The binder covered a mostly helical face of the bacterial molecular chaperone TorD, where exposed phenylalanines and leucines lie among lysines, arginines and acidic side chains. All structures and outcomes described here were computed rather than measured.

Target sequence: MERFKKYKFFAHLFAYPERKEDFFETLKKFYPFENIQPLEELQKIPFEELQAEYTSLFVANFPKVPCKPYQSFFESQTLMGEPTFRCEKFYGLFNLETGKELPDAVYVELDFCAFLIKLKEETPYGEDKRKLEVIFREFFKTCVVWMEKFAHCVKKNTNLKPLRELSTLFEEFIREEREKLGV

Starting minibinder: RPSLLAIAMRFARRRRGRNGLTDPPWAEEAERVTVDEYDERLIAFLEEYDSPESRELIAELRAAIARRRQ

The binder's helix 1 lay over target F94, F115 and L119, helix 3 over F90 and L93, and helix 4 along V134. Each mutant was made from the incumbent, the best design so far, and compared with it. Changes always refer to the binder.

## Mutant 1

I7L+A8R+R68Y ranked worse. In helix 1, A8 had fitted against target F94 and L119. Arginine there reached the backbone of F94 and N95, while binder F11 lost target F115 and K118. L7 kept its contact with target Y125, and Y68 made no lasting contact. A long, charged residue may have crowded this oily patch, though the changes were not separated.

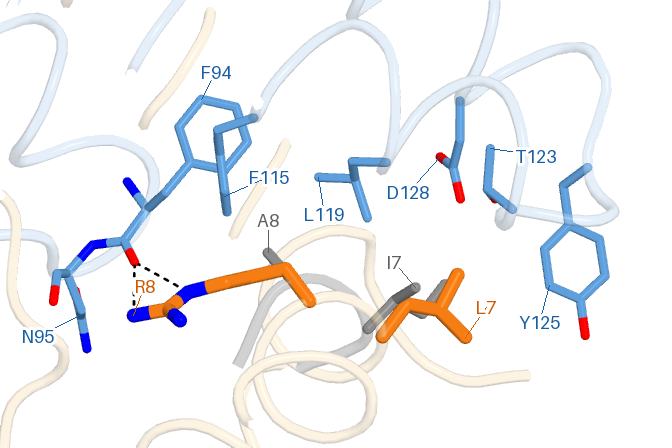
A8R and I7L near target F94, L119 and Y125, with old side chains gray, new ones orange and target residues blue. Only one of the repeated predictions is pictured each time, with dashes for its possible hydrogen bonds; the text follows the consensus of the predictions, so the two can differ.

## Mutant 2

R41K+Y49S+E53D ranked about the same. K41 traded a hydrogen bond to target N95 for one to the G92 backbone. S49 gave up the tyrosine's packing on target F90, E138 and T142 but hydrogen-bonded to E138. D53 kept the salt bridge to target R137, though close to the like-charged E138. Retaining polar partners may have cushioned the lost packing.

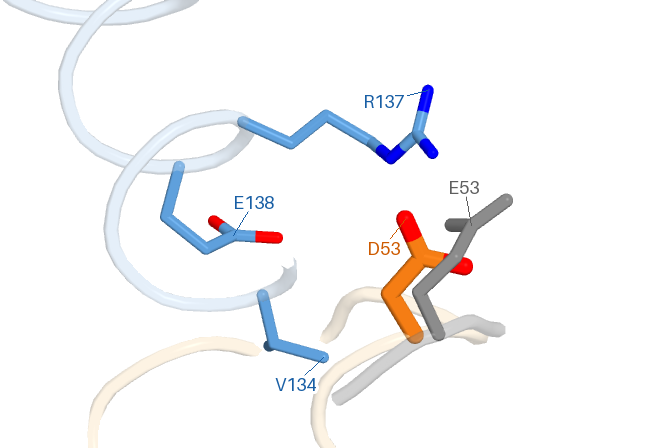
E53D beside target V134, R137 and E138.

## Mutant 3

R15W+W26L+E28K left the ranking essentially unchanged. In helix 1, R15 had paired with target E122 while sitting near the positive K118. Tryptophan instead lay against target F4, K8, A114, F115 and K118, perhaps an even trade of charge pairing for packing. L26 only brushed target N95, and K28 had no regular partner.

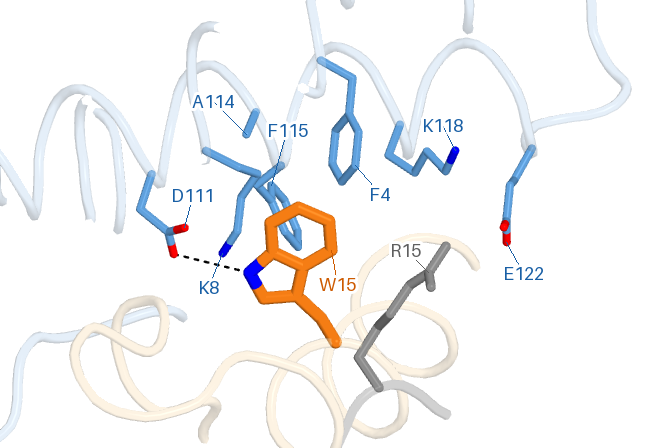
R15W among target F4, K8, F115, K118 and E122.

## Mutant 4

E48W alone ranked far worse. The helix 3 glutamate had formed a salt bridge with target K89. Tryptophan rested on R86 and K89 but could not offset their charge, which suggests this basic patch suits an acid. Nearby, binder S54 lost its hydrogen bond to target E138, while Y49 gained bonds to it.

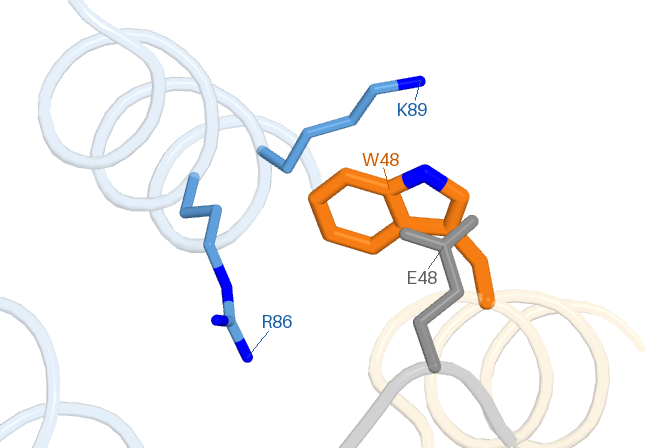
E48W next to target R86 and K89.

## Mutant 5

With R68H, the ranking hardly moved. This helix 4 arginine had only grazed target E127, and histidine made no stable contact, so there was probably little to lose.

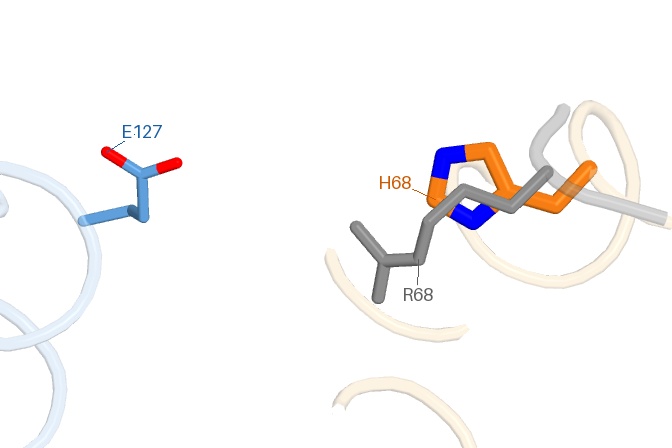
R68H near target E127.

## Mutant 6

L4F ranked worse. Both side chains at this helix 1 position packed against target F94, D128, K131 and L132, so the contacts do not explain the drop. The pocket may accommodate a branched leucine more easily than a larger, rigid ring.

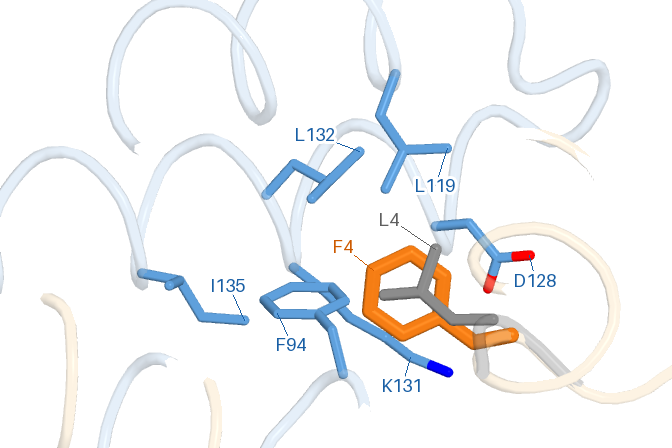
L4F among target F94, D128, K131 and L132.

## Mutant 7

L4F+Y38Q+R41S ranked far worse. Binder F4 kept the leucine's neighbours. In helix 3, Q38 lost the tyrosine's packing and backbone hydrogen bond at target L93, and S41 lost the arginine's bond to N95. The drop exceeded that of L4F alone, suggesting an added cost from one or both helix 3 changes.

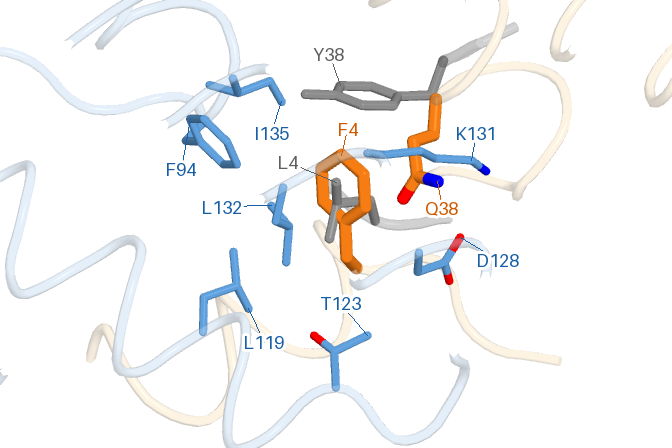
L4F and Y38Q near target F94, D128, K131 and L132.

## Mutant 8

R15F+L21F+W26R ranked better and became the incumbent. In the loop after helix 1, L21 had made no lasting contact, whereas phenylalanine settled against target Y91, L96, T98, V108 and F112. F15 exchanged the E122 salt bridge and the nearby K118 charge for packing on target F4 and F115, and R26 just brushed N95. Anchoring the loop on hydrophobic surface is a plausible reason, but no change was isolated.

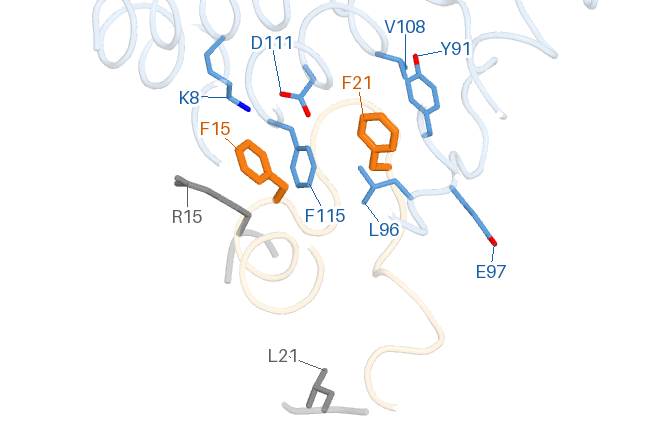
L21F and R15F near target Y91, L96, V108 and F115, with the old binder laid onto the new pose.

## Mutant 9

T22R ranked level with the incumbent. Both loop residues formed a backbone-to-backbone hydrogen bond with target E97. Arginine added a salt bridge to E97, a bond to the T98 backbone and contact with G99. Such polar contacts compete with water, which may be why they brought no gain.

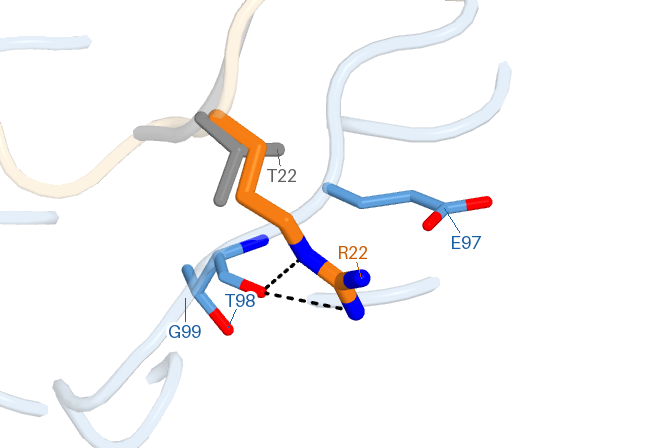
T22R alongside target E97, T98 and G99.

## Mutant 10

A8L+R26F+L61I ranked far worse. L8 touched target F94 and F115 instead of F94 and L119, and binder F11 again lost F115 and K118. F26 had no regular partner, while I61 packed on target K131. Both larger residues tried at position 8 coincided with the same F11 losses, pointing to crowding, although neither was tested alone.

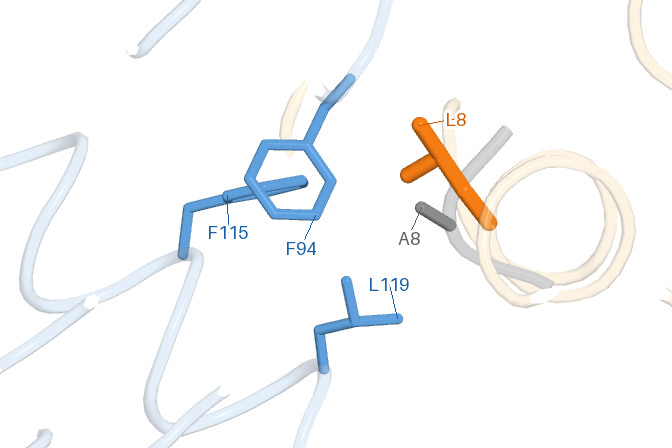
A8L facing target F94, F115 and L119.

## Mutant 11

F15L made no real difference to the ranking. Leucine lost the ring's packing on target F4 and scarcely reached F115. That packing therefore seemed dispensable, which hints that the loop changes mattered more in mutant 8.

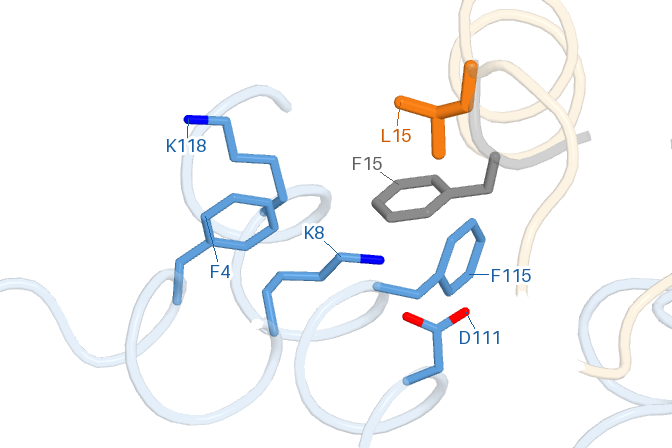
F15L near target F4, F115 and K118.

## Mutant 12

P25V ranked better and was carried forward. The loop proline had only skimmed target N95 and E97. Valine packed on both and made backbone hydrogen bonds with N95. Unlike proline, valine has a backbone NH to donate, which probably helped the two loops pair.

The rest of the binder loop shifted too. N19 gained backbone-mediated bonds to target K8 and H12, F21 left Y91 and L96 and reached H12, and G20 lost its bond to G99.

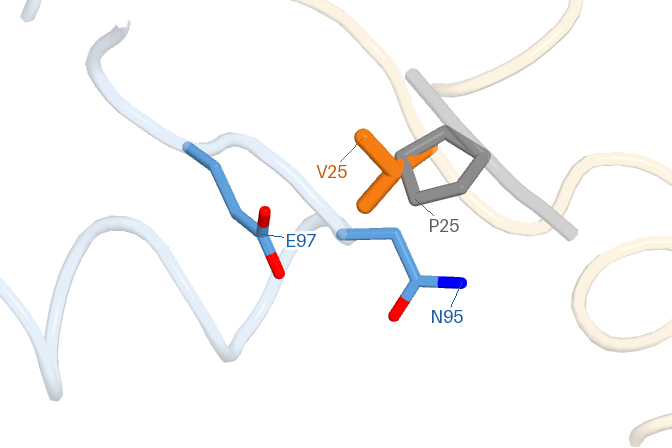
P25V against target N95 and E97.

## Mutant 13

E53Q ranked about the same. In helix 4, glutamine replaced the salt bridge to target R137 with a hydrogen bond and kept the packing. A polar partner seemed sufficient there, charged or not.

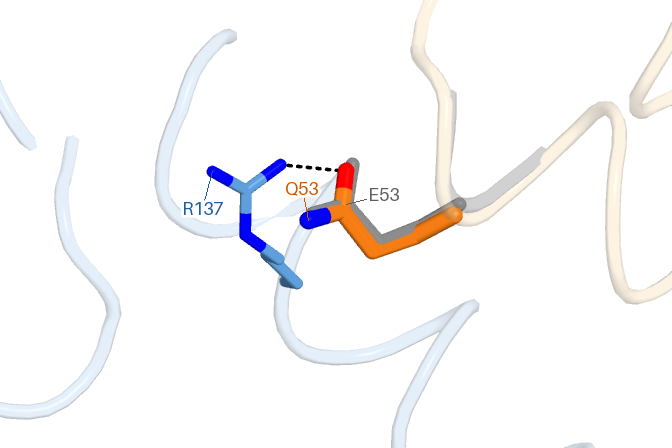
E53Q beside target R137.

## Mutant 14

I7L+Y38W+L57V ranked worse. L7 kept target Y125 but lost T123. W38 preserved the contacts with target L93 and added F94, and V57 still touched V134. Elsewhere, binder Y49 lost its packing on target E138, S51 its bond to E138, and E56 its salt bridge to R130. The contacts did not single out a responsible change.

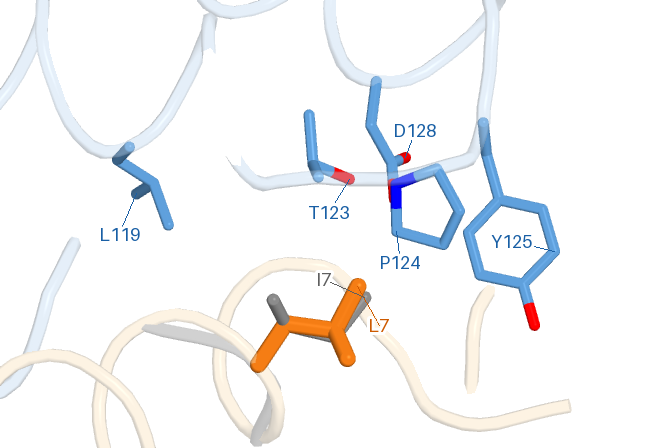
I7L near target T123, P124 and Y125.

## Mutant 15

E56A left the ranking about where it was. Alanine removed a helix 4 salt bridge to target R130. Binder E60 also paired with that arginine in the incumbent, which may have made E56 redundant.

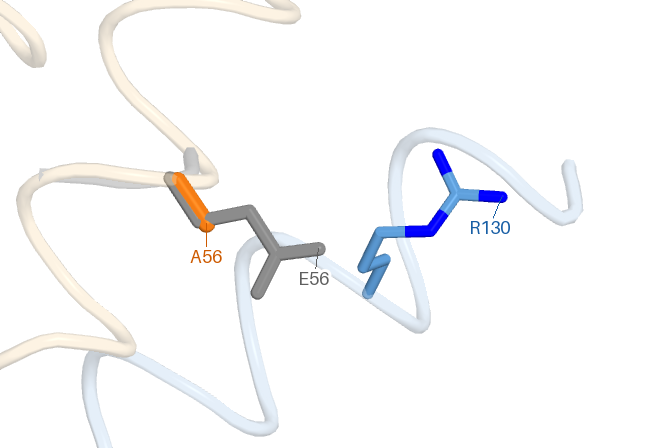
E56A near target R130.

## Mutant 16

I7T ranked on a par with the incumbent. Isoleucine had packed on target T123 and Y125, whereas threonine made only glancing contact with L119 and T123. Binder R26 and E29 also lost bonds to target N95. Packing at this edge of helix 1 apparently counted for little.

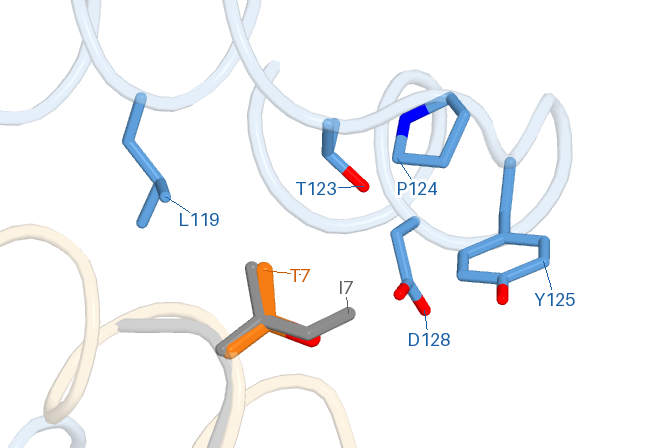
I7T near target L119, T123 and Y125.

## Mutant 17

G20S+F21H+L46K ranked far worse. F21 had lain against target H12, A15, Y107, V108 and D111. The more polar histidine left that site for E97 and T98, and binder N19 lost its bonds to K8 and H12. S20 made only light contacts, while K46 gained a salt bridge to target E138. Losing the aromatic anchor could explain the drop, but so could replacing a flexible glycine, and an effect of L46K was not excluded.

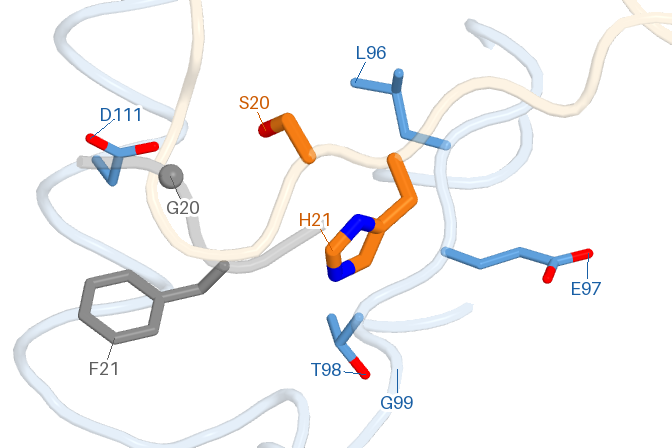
F21H and G20S near target L96, E97, T98 and D111, with the old binder laid onto the new pose.

## What this target wants

The best design was mutant 12, carrying R15F+L21F+P25V+W26R. It ranked far better than the start, with a confidently predicted interface.

Final sequence: RPSLLAIAMRFARRFRGRNGFTDPVRAEEAERVTVDEYDERLIAFLEEYDSPESRELIAELRAAIARRRQ

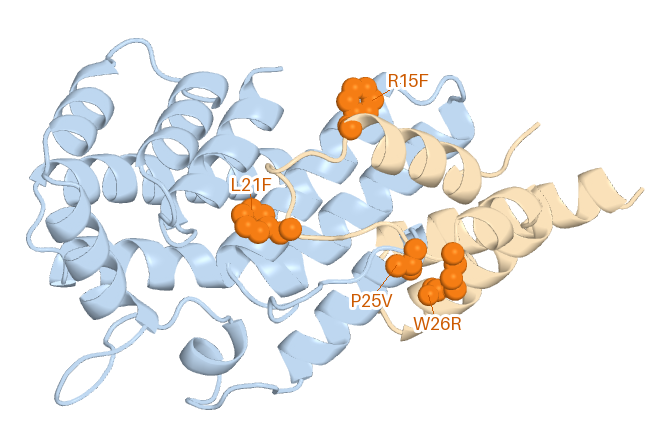
The final complex, with the target pale blue, the binder pale orange and side chains that differ from the start as orange spheres.

The predictions favor a closely fitted hydrophobic helix 1 over target F94, F115 and L119, with leucine at binder position 4, a small residue at 8 and F11 packed alongside. They also favor an engaged loop, with phenylalanine at 21 near target V108 and a residue at 25, such as valine, whose backbone can bond to N95. On helix 3, they support an acid at 48 facing target K89 and, less certainly, tyrosine at 38 against L93. Of these, only positions 4, 25 and 48 were tested singly.

Binder positions 7, 15, 22, 53, 56 and 68 each tolerated a single change, and neither adding a salt bridge at 22 nor removing one at 53 or 56 shifted the ranking. The predictions argue against phenylalanine at 4, proline at 25 and tryptophan at 48, and more tentatively against bulk at 8 or a polar residue at 21.